Minibinder mutations against CheD

The target was the probable chemoreceptor glutamine deamidase CheD from Spirochaetaceae.

Target sequence: MRLDVGIGEFGVSARLEDEIKTYALGSCVAVIAYDQERHVAGLIHIALPEAKVNLDKAKKRPGYFADSGLPIFLQALEKQGANRRKLKIKLAGGASIMDENRQFDIGRRNMIAIKRFLWKVGLGVLREDVGGTISRTVRIEVKTGEVTISNAKSVWSL

Starting binder sequence: QRYRDEERLERLKIDALKNFLDRLKYLKEQGFPEKFIKKFLKFFKKFLGDANSPESLEDLQYNFAQYVEQLIDYAKVKQ

This is the structural model for those sequences.
Amino acid sequence: MRLDVGIGEFGVSARLEDEIKTYALGSCVAVIAYDQERHVAGLIHIALPEAKVNLDKAKKRPGYFADSGLPIFLQALEKQGANRRKLKIKLAGGASIMDENRQFDIGRRNMIAIKRFLWKVGLGVLREDVGGTISRTVRIEVKTGEVTISNAKSVWSL
Amino acid sequence: QRYRDEERLERLKIDALKNFLDRLKYLKEQGFPEKFIKKFLKFFKKFLGDANSPESLEDLQYNFAQYVEQLIDYAKVKQ
């Protein structure tokens, strides 16, 4: 079954037949987590760094902000049986598509906030495909942990 | 078959523009300056003109919708 993850949402699964997908990342960043031994996958679609700018949205869509969403995301992975210390983390997104001259630079701000959190909790980033001016749709298979990125032009692995 | 594909893409572009104009109205209501709105519309129209497939148009719409939502949350800090 496919779990579709929208902006500010996250999905986790330990069902081998599942895949988790999020769409058309611009300055948003997908944090993809996989426990290979337990076959637990997760994907969270981070939109902004800090929940303080909209606390009501942080309550309704916990995955919207890096600082409030990532702790909840890790807890959900552990509830599915993941071993936090075995998680392999991949990042995708953080582009500057609609932000002429990087006026707001949301993609870079998201990457900084995400990496700071991961460092604080002792998780490294295995691979990343971030920045630039491209759109990215991201999919992970629970059975294999395979991460695929696509847009209108191409499809590739992360 | 080529005429059908081109006609379908053009209809999709018209719908995309209508949806984007609605989002711009909302940005105006949230206090974004008219100069920004005009610039943002010009930017969207450029990308719209460059879209050459239903897939690229769908990506454009997702990217713009997400970005508008992000901007609105940024503006709420000032209120």

All structures and binding effects described here come from computation rather than measurement.

Design 1. Mutating tyrosine 67 to phenylalanine, in the binder's third helix, left the modelled interface essentially unchanged. The tyrosine had packed against the target's Met98 and Asp99 and hydrogen-bonded to the latter. Phenylalanine, which lacks the hydroxyl, kept only the packing, so that bond appeared dispensable in this setting. The starting design remained the parent.

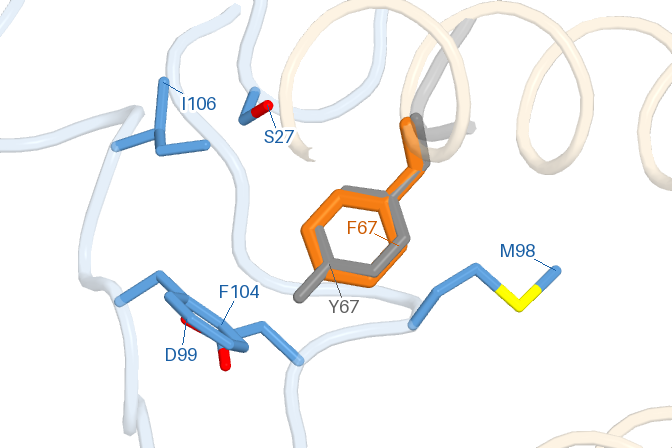
Tyrosine 67 to phenylalanine near the target's Met98 and Asp99, with the old side chain gray, the new one orange and target residues blue. Here and below, any dashes link polar atoms that lie close in one sampled model; a bond that most other predictions lack is treated as absent in the text.

Design 2. With leucine 71 changed to isoleucine, also in the third helix, the design scored level with the parent. Both side chains lay against the target's Phe104, whose ring seemed to accept either branching pattern in a hydrophobic partner. The mutation was not kept.

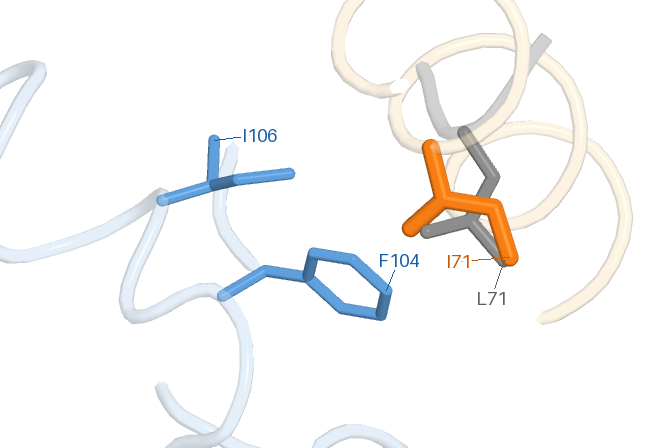
Leucine 71 to isoleucine, with the target's Phe104 and Ile106.

Design 3. Serine 56 to tyrosine made no appreciable difference. From the third helix, serine had only grazed the target's Ala152, whereas the larger ring packed against it. Elsewhere, the salt bridge from binder Lys39 to target Glu100 disappeared. The added contact brought no net benefit, and the parent stood.

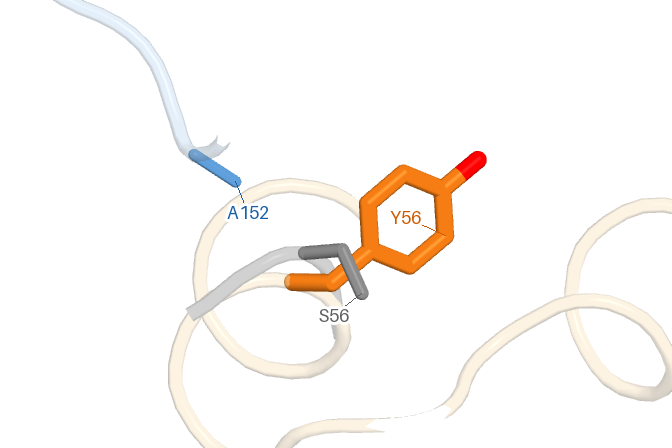
Serine 56 to tyrosine beside the target's Ala152.

Design 4. The neighbouring mutation, glutamate 55 to alanine, scored about the same as the parent. Either residue merely brushed the target's Ala152, suggesting that the negative charge contributed little at this edge of the interface. Glutamate was retained.

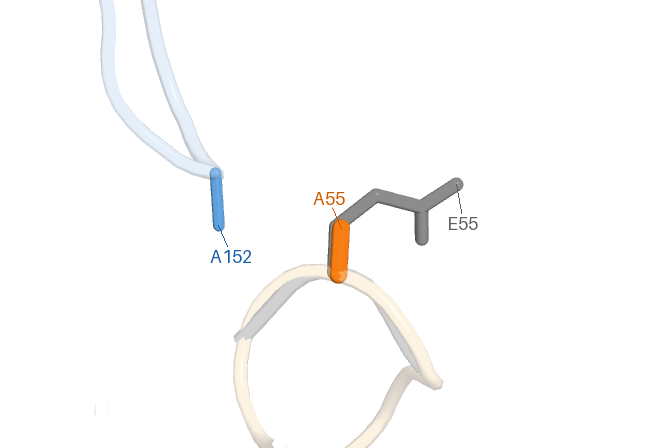
Glutamate 55 to alanine, shown with the target's Ala152.

Design 5. When phenylalanine 36 was mutated to threonine in the second helix, the modelled interface improved. The bulky ring had hardly reached the target's Phe104, yet the smaller threonine packed against it. Binder Leu60 also met target Met98, and binder Gln66 exchanged a hydrogen bond to the target backbone at Tyr23 for one at Ala24. Although some other contacts were lost, the smaller residue may have let the helices seat more favorably. This design became the parent.

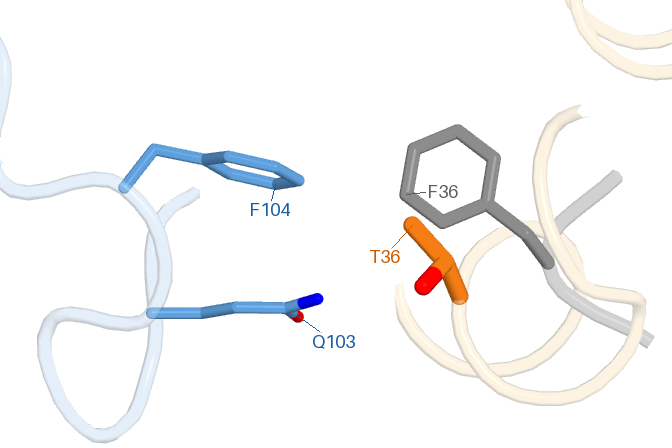
Phenylalanine 36 to threonine, with the target's Gln103 and Phe104.

Design 6. Tyrosine 67 to phenylalanine, now alongside Thr36, scored below the parent. Here the tyrosine had packed only on the target's Met98, and phenylalanine touched Asp99 as well, so the local contacts did not explain the decline. Farther away, binder Leu60 left Met98 and binder Gln66 returned from the target's Ala24 to Tyr23. The mutation may have undone part of the seating gained with Thr36, and it was discarded.

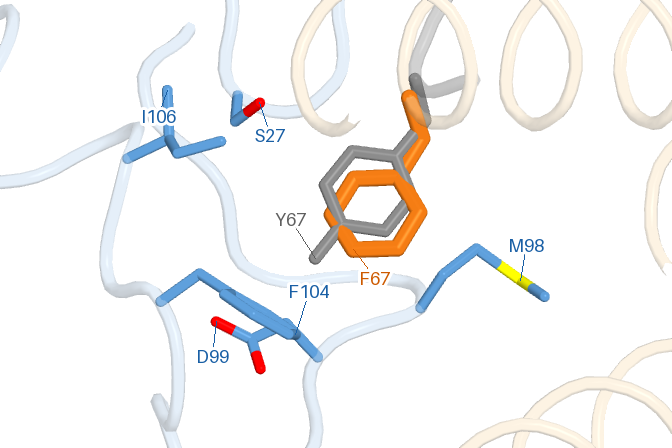
Tyrosine 67 to phenylalanine in the Thr36 binder, near the target's Met98, Asp99 and Phe104.

Design 7. Changing lysine 39 to arginine, in the second helix, produced a design that scored above the parent. Lysine had only skimmed the target's Asn101 and Gln103. Arginine hydrogen-bonded to Gln103, plausibly helped by its longer reach and broad guanidinium group. Binder Thr36 now bonded to Gln103 too, while binder Asp59 moved its hydrogen bond from the target's Ala152 backbone to Ser135. The design carrying Thr36 and Arg39 became the parent.

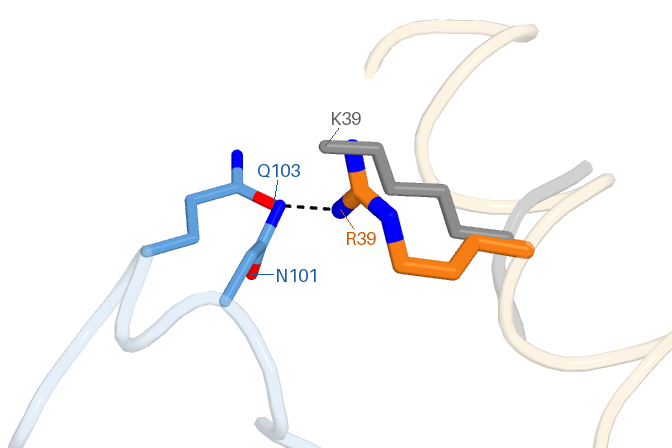
Lysine 39 to arginine, with the target's Asn101 and Gln103.

Design 8. On mutation of isoleucine 37 to alanine, the modelled interface deteriorated sharply. Neither residue at this second-helix position made steady contact with the target, but binder Asp59 and Gln66 lost their hydrogen bonds to the target's Ser135 and Ala24, respectively. An indirect effect seemed likely, with isoleucine perhaps supporting the binder's own helical packing. The parent was kept.

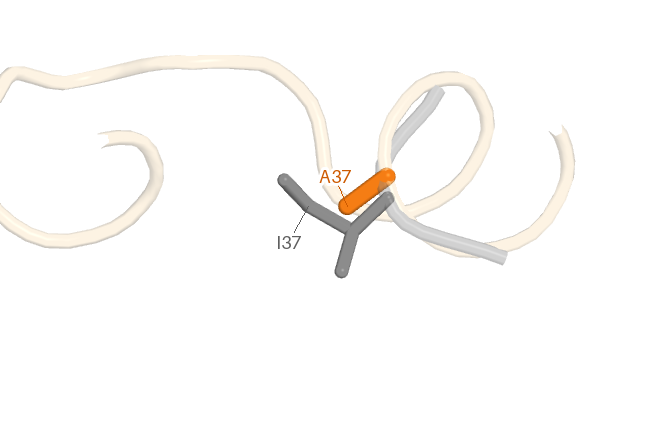
Isoleucine 37 to alanine, with no target residue near enough to be drawn.

Design 9. Asparagine 63 to valine, in the third helix, scored below the parent. The asparagine amide had hydrogen-bonded to the backbone of the target's Ala24. Valine packed against Ala24 and Ile97 but had no polar side-chain group to offer. Hydrophobic contact apparently could not replace the bond to this loop, and asparagine stayed.

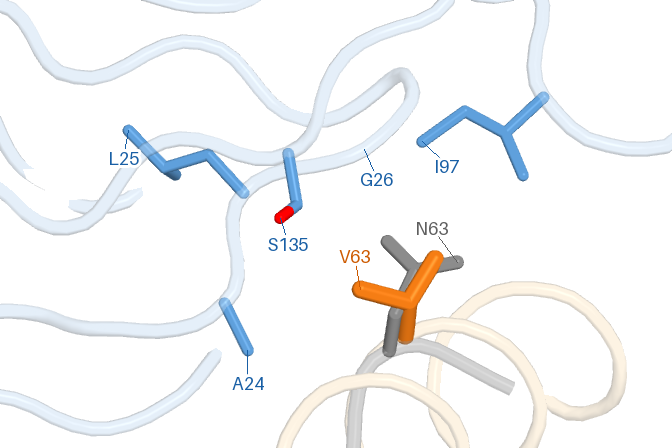
Asparagine 63 to valine among the target's Ala24, Leu25, Gly26 and Ile97.

Design 10. Mutating phenylalanine 64 to alanine in the binder's third helix put the design far below the parent. The ring had rested on the target's Met98, whereas alanine made no lasting target contact. Binder Phe20 came against Met98 instead, and the hydrogen bonds to target Ser135 and Ala24 from binder Asp59 and Gln66 vanished. The flexible, nonpolar methionine probably needed a large hydrophobic partner at this position. The mutation was dropped.

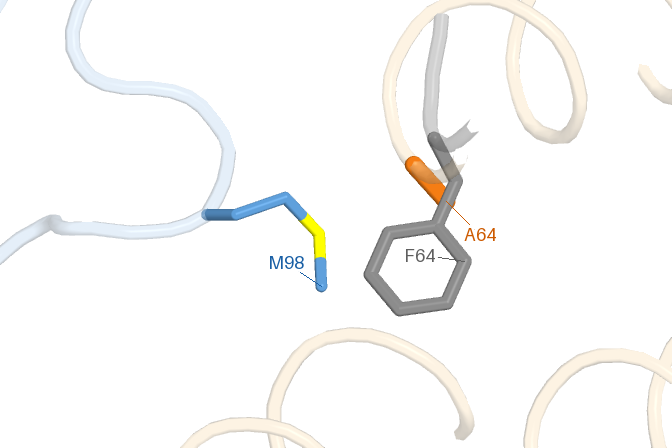
Phenylalanine 64 to alanine beside the target's Met98.

Design 11. Tyrosine 67 to phenylalanine was next made with both Thr36 and Arg39 present, and the modelled interface deteriorated. Phenylalanine again added the target's Asp99 to the tyrosine's contact with Met98, but binder Phe44 left Met98, and binder Asp59 and Gln66 released target Ser135 and Ala24. That Ala24 bond had also been lost in design 6 and was absent from the starting design, which might explain why the mutation was neutral only there. Tyrosine was retained.

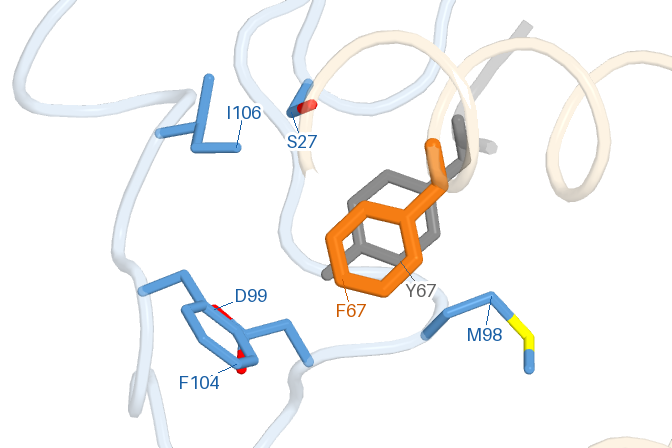
Tyrosine 67 to phenylalanine in the Thr36 and Arg39 binder, near the target's Met98, Asp99 and Phe104.

Design 12. With phenylalanine 40 changed to leucine in the second helix, the design scored well below the parent. Phenylalanine had packed on the target's Met98, which leucine scarcely reached. Binder Phe32 and Thr36 also came away from target Phe104, and Thr36 lost its bond to Gln103. Hydrophobicity alone seemed insufficient, as the ring's size and shape may have held this side of the binder against the target loop. The parent was unchanged.

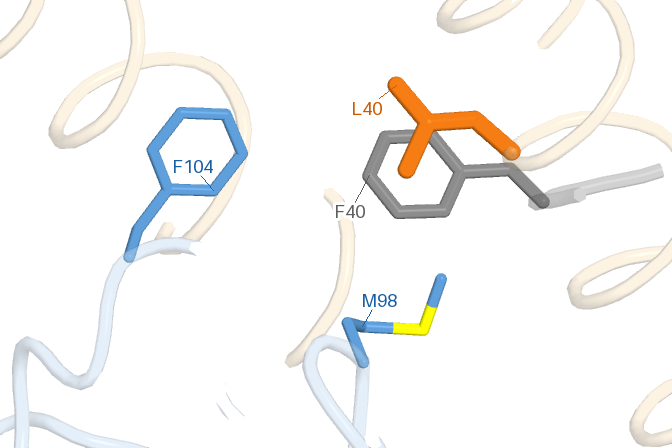
Phenylalanine 40 to leucine, with the target's Met98 and Phe104.

Design 13. Glutamine 66 to valine, in the third helix, caused the modelled interface to deteriorate. Glutamine had combined packing on the target's Ile7 with hydrogen bonds to the backbone of Tyr23 and Ala24. Valine preserved only the packing, and binder Gln70 lost its packing on target Cys28 and Ala47. As at position 63, the loop's backbone appeared to prefer an amide partner, so glutamine stayed.

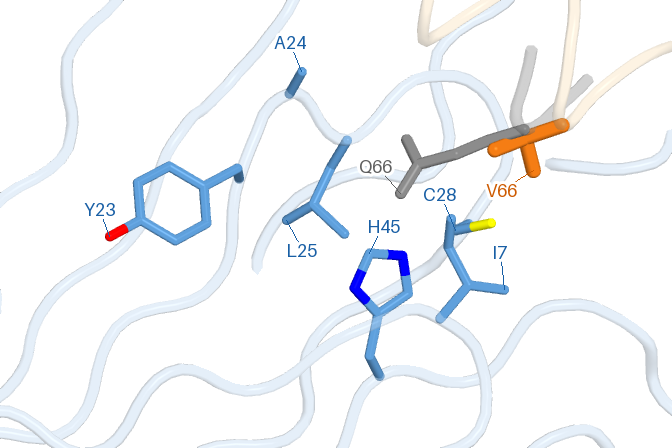
Glutamine 66 to valine, with the target's Ile7, Tyr23 and Ala24.

Design 14. A large deterioration of the modelled interface followed the mutation of leucine 60 to aspartate in the third helix. In this parent, leucine had only light contact with the target's Ile97, and aspartate had no consistent target contact. Binder Phe32 and Thr36 lost their hold on the target's Gln103–Phe104 segment. A charge in nonpolar surroundings may have disturbed the packing between the binder's helices. The mutation was set aside.

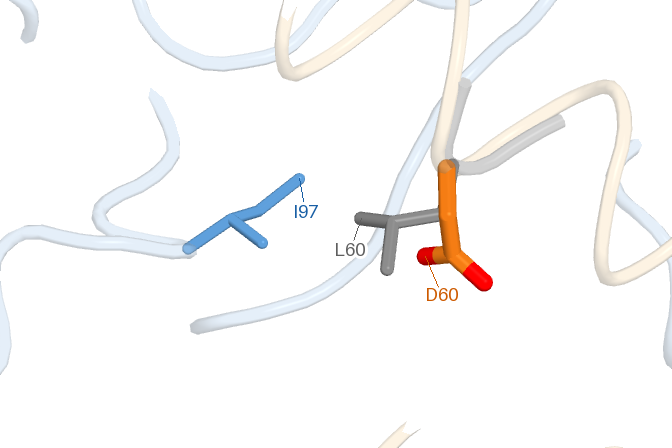
Leucine 60 to aspartate near the target's Ile97.

Design 15. The binder with phenylalanine 64 mutated to arginine scored far below the parent. Where the ring had packed on the target's Met98, no new contacts could be assigned, because the complex could not be modelled reliably. Together with design 10, this suggested that the position needed both bulk and nonpolar character. Phenylalanine was kept.

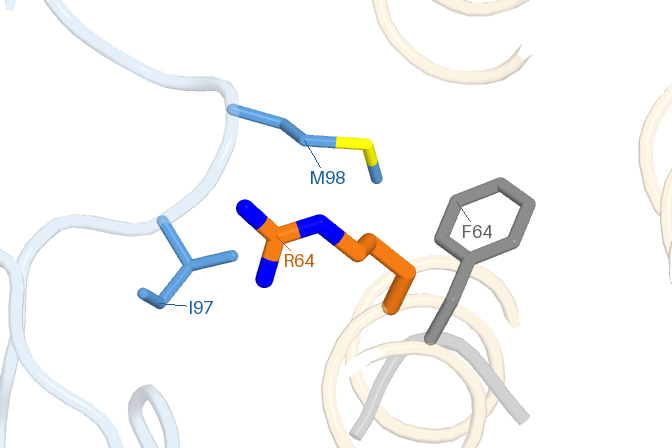
Phenylalanine 64 to arginine, with the target's Ile97 and Met98.

Design 16. Aspartate 59 to asparagine, in the third helix, scored below the parent. The carboxylate had accepted a hydrogen bond from the target's Ser135, while the neutral amide only brushed that residue, Ala24, Asn151 and Ala152. Binder Gln66 also lost its bond to Ala24. Despite the similar shapes, the charged group was probably the better partner for the serine hydroxyl, and the mutation was not adopted.

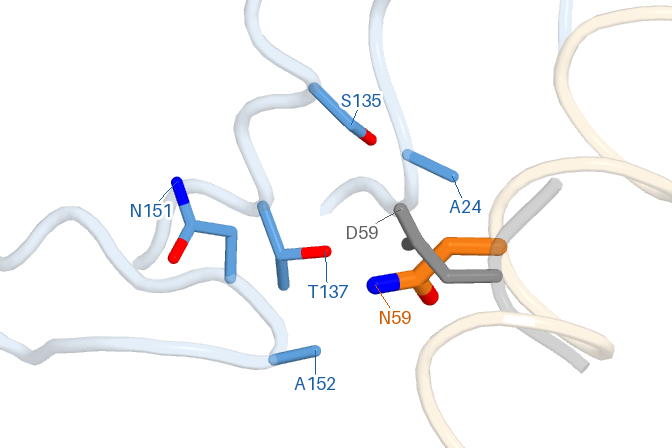
Aspartate 59 to asparagine among the target's Ala24, Ser135, Asn151 and Ala152.

The best design overall was design 7, carrying phenylalanine 36 to threonine and lysine 39 to arginine. It scored far above the starting design, and its interface was predicted with confidence.

Final binder sequence: QRYRDEERLERLKIDALKNFLDRLKYLKEQGFPEKTIKRFLKFFKKFLGDANSPESLEDLQYNFAQYVEQLIDYAKVKQ

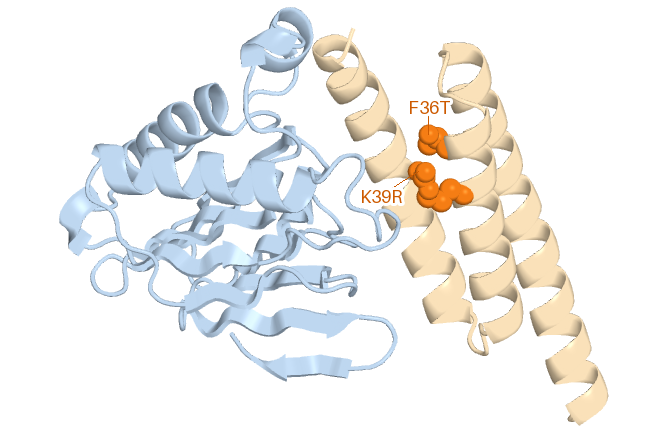
The final complex, with the target pale blue, the binder pale orange and the side chains that differ from the start as orange spheres.

The predictions favored an aromatic cluster around the target's Met98, formed by binder Phe40, Phe43, Phe44, Phe64 and Tyr67. Further along that loop, they favored a small threonine at binder position 36 and arginine at 39, pairing with the target's Gln103 while the threonine packed on Phe104. Polar partners were preferred nearby: the amides of binder Asn63 and Gln66 for the target's Tyr23–Ala24 backbone, and the carboxylate of binder Asp59 for target Ser135.

Other contacts were present but never tested by mutation. Binder Glu69 and Asp73 formed salt bridges with the target's basic Lys57–Arg61 patch, binder Gln70 hydrogen-bonded to target Ser27 and Ala47, and binder Tyr74 and Val77 covered target Ile106 and Val53, respectively. Positions 55, 56 and 71 tolerated the mutations tried in the starting design.

The predictions argued against shrinking the rings at binder positions 40 and 64, placing charge at 60 or 64, replacing the amides at 63 and 66 with valine, neutralizing Asp59, or removing the Tyr67 hydroxyl once Thr36 was present. They also favored keeping Ile37 and Leu60, hydrophobic residues that mattered despite little or no contact with the target.